Shaping a minibinder against a LuxR-type regulator

The target is a LuxR C-terminal-related transcriptional regulator from Enterobacteriaceae, possibly a single domain of the full protein.

Target sequence: MRKPQASLYEIPFSSEDIKRYTDGERFLMNVIFLSDNYYLCVGTSRARFNVTFVEGMKEVDTLCDLPSSSTCVVAIEHNVLRNEAIKHLKKRGCRYIVLLNEIEQGCYVKINGTVYSSLHFNIKRLRRLLHFLHSLKQSHFTRREYDVLKLSHLENNKIARALQLSEKTTSTYRVKIQEKLNMRAKNMLAMHRIKSVIVDQRFESGSG

The binder has 69 residues and starts as: NIEEFIDEPSLDDFSYFLLKVQEFFENLESNGVDPEEIKKLRKKIDKKIVKKVDKLVEEEEEEEEEEEE

Predicted complex (target, then binder):
């Protein structure tokens, strides 16, 4: 039997840590929420976030002017806009998390210094996640897991052939990737979208 | 304890509700509904969304105050 959403990440927070955060963080946290989802923007603007409704590259390009002290939530579903937003935030040195529909509610994962969590959230949990962002333990892909992830736009047999692995071994790596990411959607479309977020982001980091 | 932080039992009414409203309007667009009718409906729904979200935020704030006592 498989543990589909068992996380490999450490749980860094106690009830006392959460209470301390709540007691000390009643004041405003200047967080910028970026989304191409209109209703998510409308609703989130009521919860004391500075919200930017992203309709295209015009809004994404304004991120190059952000102060490095800024904290951002990236809730952009369009792959190109999301990846360009992340690129700007990394270049500016901003703190950020990325919200993805493919990650299970109540879960997160930190990979290569970037925190990914679920687009299915409430405000209290989101603010707590942002507060403890640097305390979260990082997960790592092995080289083979990363190799499989890079090809996740392909069917399993083609991945296996390209990496000179059996299809069974390739499938095992896919399952390990899905478990590390706490994925709720595990089909090829979900894997392709996750590849786009994580692999494209890694290339941008390597260029610096 | 991250699981306690994240696993609070609830429908996540905040984002789940908003995502469903967005999906509803995207379906209207893909089905070719008149853009002007969609615009009228958006204006009406936006006010209801704001009212519901304001209640949810107030409820979260009230829960936090009770926990501190």
């Amino acid at each position: 039997m498989r543990k589909p959403q068992a996380s490999l990440y450490e749980i860094p927070f106690s009830s006392e840590d959460i209470k301390r955060y709540t007691d000390g963080e009643r004041f405003l946290m200047n967080v910028i929420f970026l989304s191409d989802n209109y209703y998510l923007c409308v609703g989130t603007s009521r919860a004391r976030f500075n919200v930017t409704f992203v309709e295209g590259m015009k809004e994404v390009d304004t991120l190059c002017d952000l102060p490095s002290s800024s904290t951002c939530v990236v809730a952009i579903e369009h792959n190109v806009l999301r990846n360009e937003a992340i690129k700007h935030l990394k270049k500016r040195g901003c703190r950020y998390i990325v919200l993805l529909n493919e990650i299970e509610q109540g879960c997160y994962v930190k990979i290569n210094g970037t925190v990914y969590s679920s687009l299915h959230f409430n405000i209290k949990r989101l603010r707590r996640l942002l507060h403890f962002l640097h305390s979260l333990k990082q997960s790592h892909f092995t080289r083979r897991e990363y190799d499989v992830l890079k090809l996740s736009h392909l069917e399993n047999n083609k991945i296996a052939r390209a990496l000179q692995l059996s299809e069974k071994t390739t499938s095992t790596y896919r399952v390990k990737i899905q478990e590390k990411l706490n994925m709720r959607a595990k089909n090829m479309l979900a894997m392709h979208r996750i590849k786009s977020v994580i692999v494209d982001q890694r290339f941008e980091s390597g260029s610096g | 304890n991250i699981e306690e932080f994240i696993d609070e039992p609830s429908l996540d009414d905040f984002s789940y509700f908003l995502l469903k409203v967005q999906e509803f309007f995207e379906n209207l667009e893909s089905n070719g509904v008149d853009p002007e009718e969609i615009k009228k409906l958006r204006k009406k729904i936006d006010k209801k969304i704001v009212k519901k979200v304001d209640k949810l935020v107030e409820e979260e704030e009230e829960e936090e105050e009770e926990e501190e006592e």

The site combines a helical stretch of the target, Y38 to A47, with a loop from L119 to N122 and the helix that follows at I123 and K124. The binder lays its second and third helices across this surface. All structures and rankings here come from computation, and no affinity has been measured. Each design is made from and compared with the best one so far, called the template. Substitutions are always in the binder.

The first design combines D12E and E60A. Loop residue D12 only grazes the target, while E60, in helix 3, packs on target I123 and hydrogen-bonds to the K124 backbone. The ranking is essentially unchanged, and the template stays. Alanine keeps the I123 contact without the hydrogen bond, which suggests that bond is dispensable.

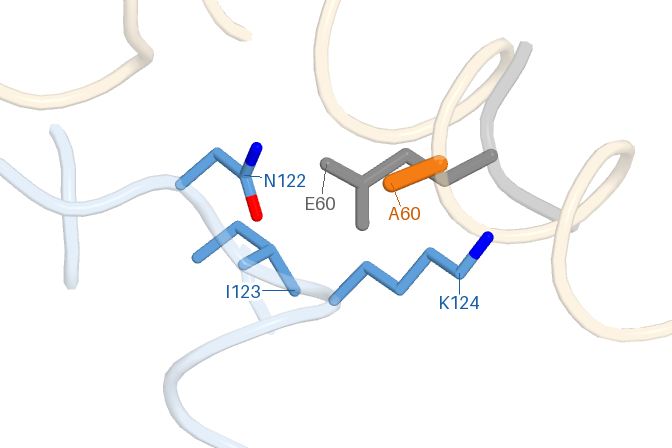
E60A beside target N122, I123 and K124, with the old side chain gray, the new one orange and target residues blue. Dashes in these pictures mark polar contacts in a single prediction; a bond that most other predictions lack is treated as absent in the text.

Next come I2Q, S10E and Q22K. I2 and S10 have no steady target contact, but Q22, in helix 2, packs on target N37 and Y39 and hydrogen-bonds to the backbone of Y38 and Y39. Predicted affinity falls sharply. The pose shifts, and K22 trades those hydrogen bonds for a salt bridge with target E77. Lysine can donate hydrogen bonds but cannot accept them as an amide does, a plausible cause, though the three substitutions are not separated.

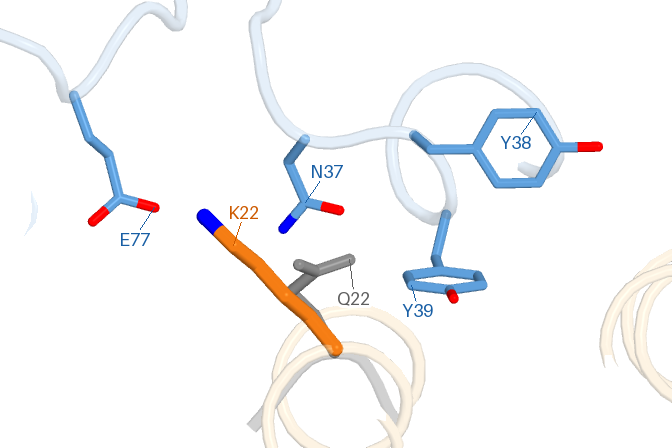
Q22K with target N37, Y38, Y39 and E77.

D12V puts a hydrophobic side chain in place of the aspartate that skims target Q105, F121 and N122. This design ranks about level and is not kept. Valine makes no steady contact and the pose shifts, so the charge here seems to contribute little.

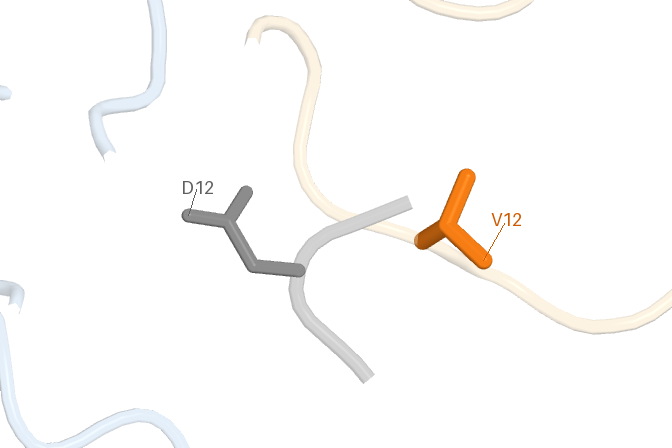
D12V, with the old binder laid onto the new pose and no target residue close enough to draw.

V53S changes a helix 3 valine that packs on target G43 and R46. The design ranks higher and becomes the template. Serine touches the same residues, while binder D13 gains packing on target H120, E64 on target K124, and F14 a backbone hydrogen bond with target F121. A smaller side chain opposite the glycine may let the binder settle more closely.

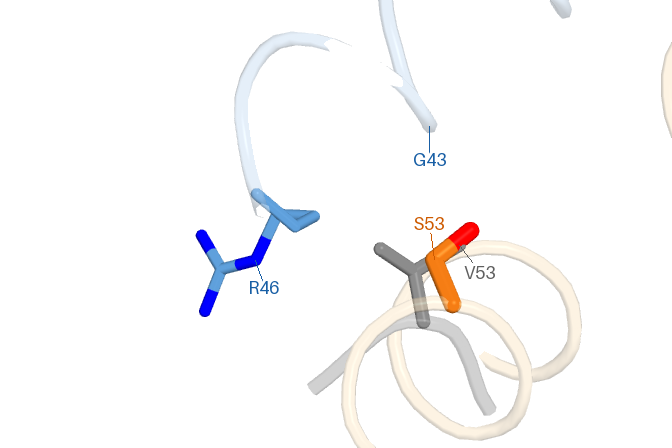
V53S against target G43 and R46.

S15G and D46A are tried together. Binder S15, in helix 2, packs on target F121 and hydrogen-bonds to the backbone of L119 and F121, whereas D46 now only brushes target Y38 and Y39. The result is a large fall in predicted affinity. Glycine retains just the backbone-to-backbone bond with F121, A46 makes no steady contact, and binder Q22 loses its backbone partners. Losing the serine hydroxyl is a likely cause, though D46A may share the responsibility.

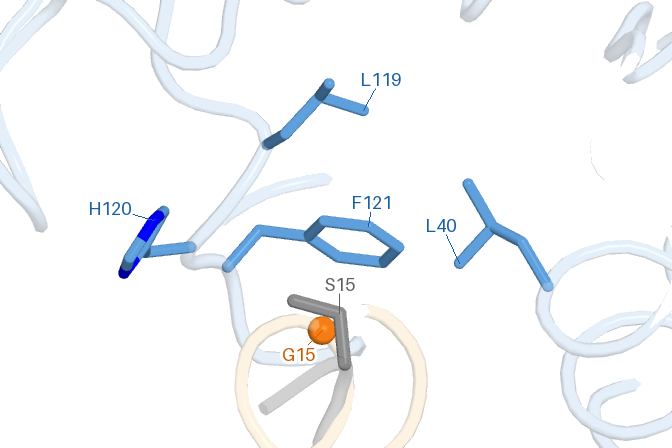
S15G near target L40, L119, H120 and F121.

The next design carries F14H, E63D and E68L. F14, in helix 2, nestles among target G43, T44, F121, N122 and I123, while neither glutamate has a steady contact. It ranks lower. Histidine hydrogen-bonds to T44 but no longer packs on G43 or N122, and L68 picks up target Y21. A smaller, more polar ring probably fills this spot less well, although the other substitutions could contribute.

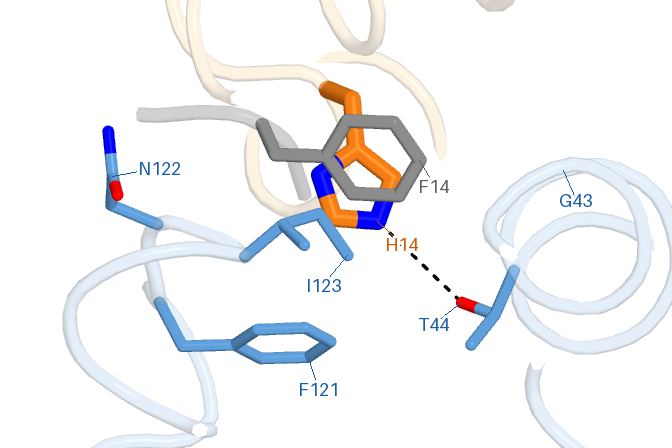
F14H among target G43, T44, F121, N122 and I123.

D12E on its own lengthens a side chain that lies at the fringe of target N122 and R125. Predicted affinity holds steady, and the template is retained. Glutamate merely brushes target Q105, again suggesting a peripheral position.

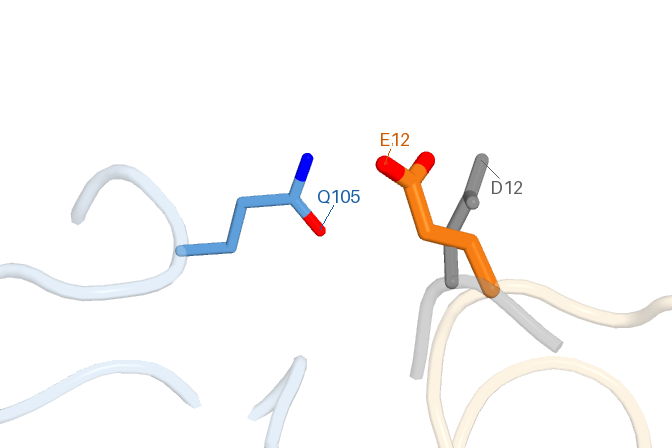
D12E near target Q105.

F25Y, R42G and E60D alter both interface helices. F25 packs on target Y39, R42 hydrogen-bonds to that tyrosine, and E60 lies along target N122 to K124. This design ranks far lower. It has no reliable pose, so new contacts cannot be read. Disturbing two partners of Y39, while putting a flexible glycine into a helix, could explain the loss.

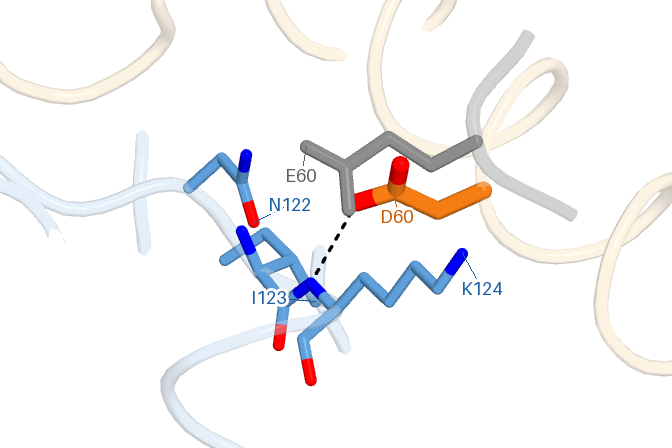
E60D with target N122, I123 and K124.

E60M replaces the glutamate that packs on target N122 and I123 and hydrogen-bonds to the backbone of I123 and K124. The ranking hardly moves, so the substitution is set aside. Methionine packs on I123 and K124, and its nonpolar contact may offset the missing hydrogen bonds.

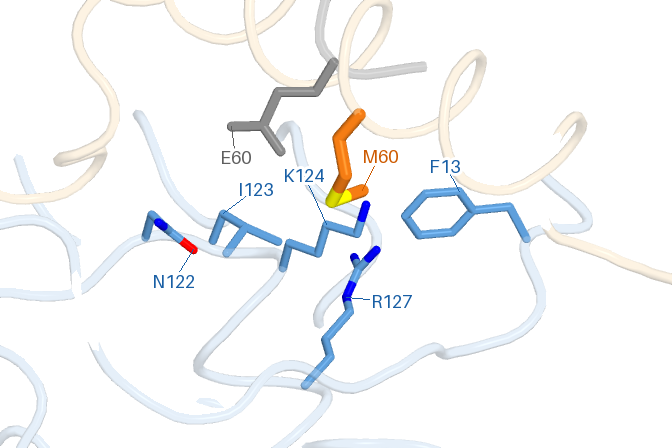
E60M with target F13, N122, I123, K124 and R127.

L11P, D12E and F17M fall in the loop before helix 2 and in the helix itself. L11 and F17 have no steady target contact, and D12 is marginal. Predicted affinity rises, and all three enter the template. The new residues still make little or no contact, though binder D46 gains packing on target Y39. Since D12E alone was neutral, the benefit probably involves the proline or methionine, perhaps through loop stiffness or internal packing, but the contacts do not settle it.

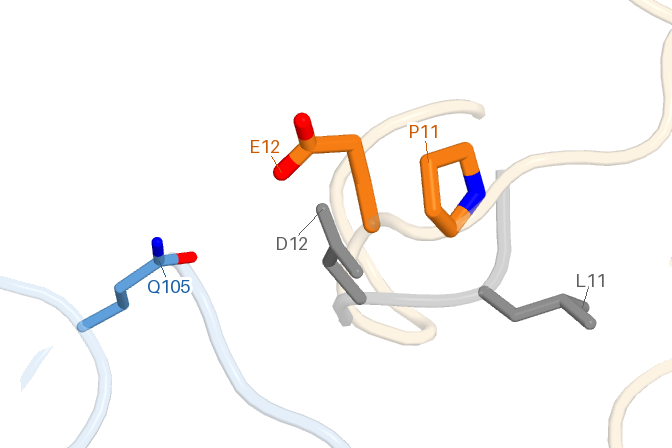
D12E and L11P near target Q105.

I45V trims a helix 3 isoleucine that rests on target Y39. There is no appreciable change in rank, and the template stands. Valine still reaches the ring, so the extra carbon appears unnecessary.

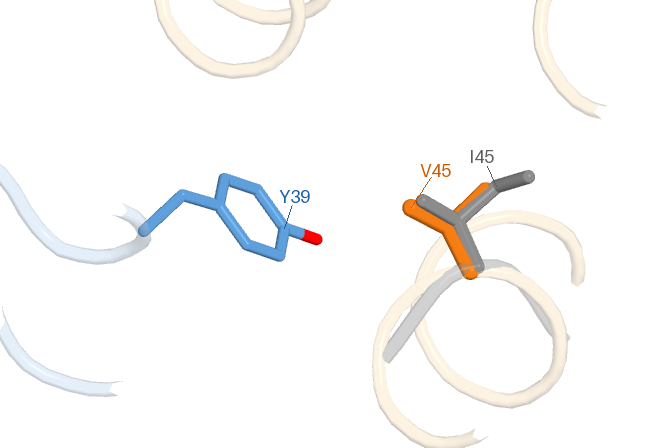
I45V against target Y39.

F14Y adds a hydroxyl to the ring seated between target G43 and T44 on one side and F121 to I123 on the other. Predicted affinity falls. Tyrosine hydrogen-bonds to the G43 backbone but gives up packing on T44 and F121, and binder S53 loses contact with G43. As with histidine, a new hydrogen bond seems a poor exchange for the fit of phenylalanine.

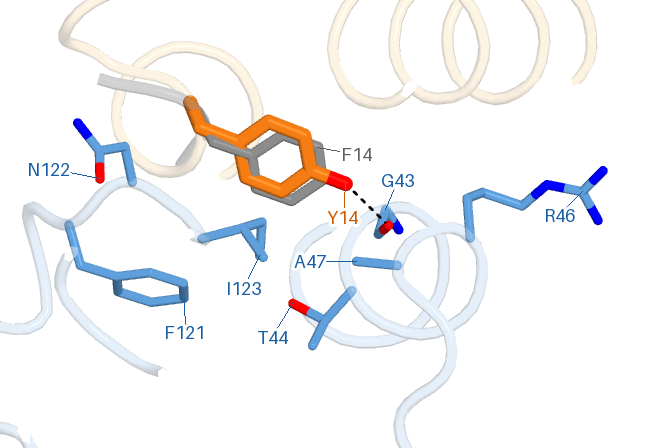
F14Y among target G43, T44, R46, A47, F121, N122 and I123.

Another design brings F25W, I49Q and E67S. F25 and I49 both pack on target Y39, I49 also meets target V42, and E67 forms a salt bridge with target K124. It ranks much lower, and its pose is too uncertain to interpret. A bulkier ring and a polar amide may spoil the hydrophobic surroundings of Y39, but the removal of the E67 charge could matter too.

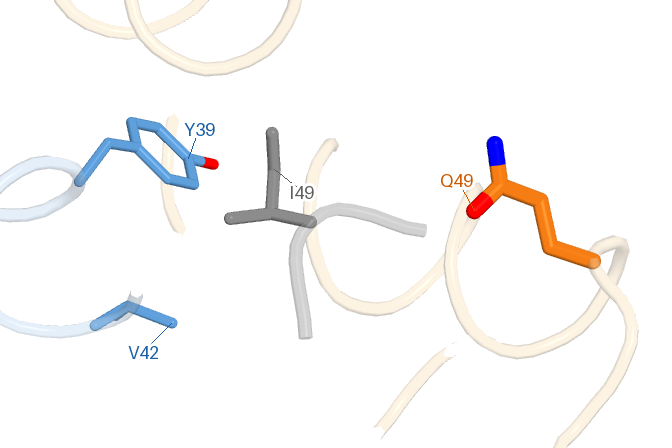
I49Q near target Y39 and V42, with the variant laid onto the earlier design's pose.

V21L enlarges a helix 2 residue that also leans on target Y39. Predicted affinity stays about the same, and valine is kept. Leucine packs on the tyrosine, while binder Q22 loses its packing there and R42 its hydrogen bond. The extra bulk seems to be accommodated at the neighbors' expense.

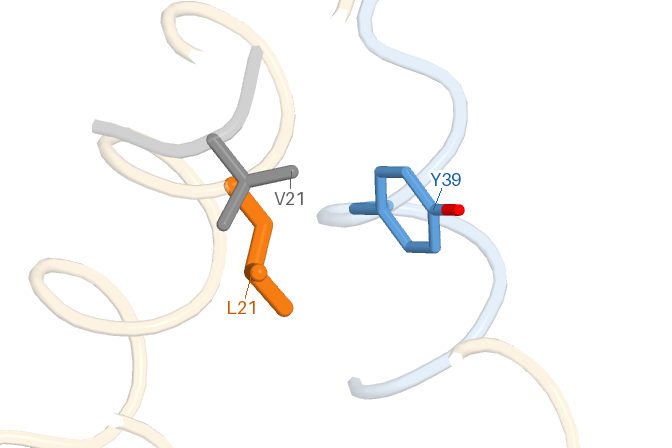
V21L against target Y39.

S10Q is paired with E60M. Loop residue S10 has no steady contact, and E60 still packs and hydrogen-bonds along target N122 to K124. The pair ranks higher and is carried forward. Q10 stays clear of the target, M60 packs on I123 and K124, and binder E61 gains a salt bridge with target R127. That bridge may help, but E60M was neutral on an earlier template, so neither substitution can take sole credit.

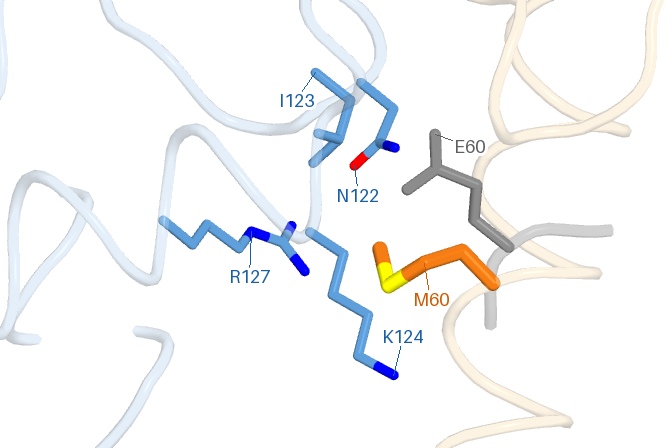
E60M with target N122, I123, K124 and R127.

S15M replaces the binder serine that hydrogen-bonds to the backbone of target L119 and F121. The design ranks lower. Methionine packs on target T44, F121 and I123 but makes none of those bonds, and binder F14 loses contact with T44 and N122. Together with the glycine result, this suggests the position needs a small side chain that can hydrogen-bond.

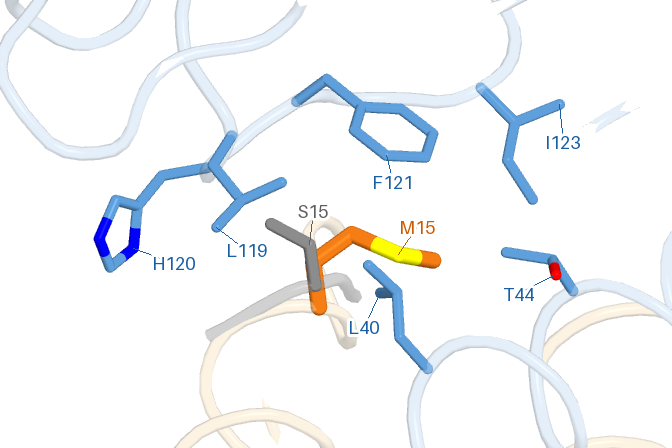
S15M near target L40, T44, L119, H120, F121 and I123.

The best design overall carries S10Q, L11P, D12E, F17M, V53S and E60M. It ranks far higher than the start, and its interface is predicted with confidence.

Final sequence: NIEEFIDEPQPEDFSYMLLKVQEFFENLESNGVDPEEIKKLRKKIDKKIVKKSDKLVEEMEEEEEEEEE

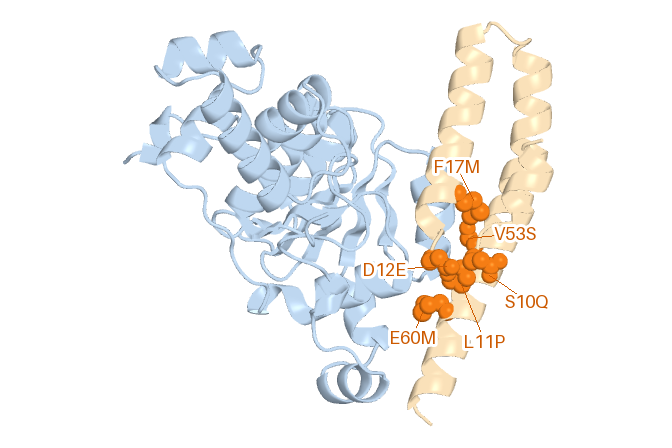
The final complex, with the target pale blue, the binder pale orange and the side chains that differ from the start as orange spheres.

The predictions favor a binder with phenylalanine at 14, between target G43 and F121, and serine at 15, bonded to the target loop's backbone. Around target Y39, they favor hydrophobic side chains at binder positions 18, 21, 25, 45 and 49, with modest size changes tolerated at 21 and 45. Binder Q22, R42 and D46 add hydrogen bonds there, though none was tested alone. Opposite target G43, a small serine at 53 is preferred to valine. Binder positions 12 and 60 are permissive, and acidic residues at 54, 61 and 67 pair with target R46, R48, R127 and K124 in the model. The things to avoid are polar rings at 14, removing or enlarging the serine side chain at 15, and changing several partners of Y39 at once.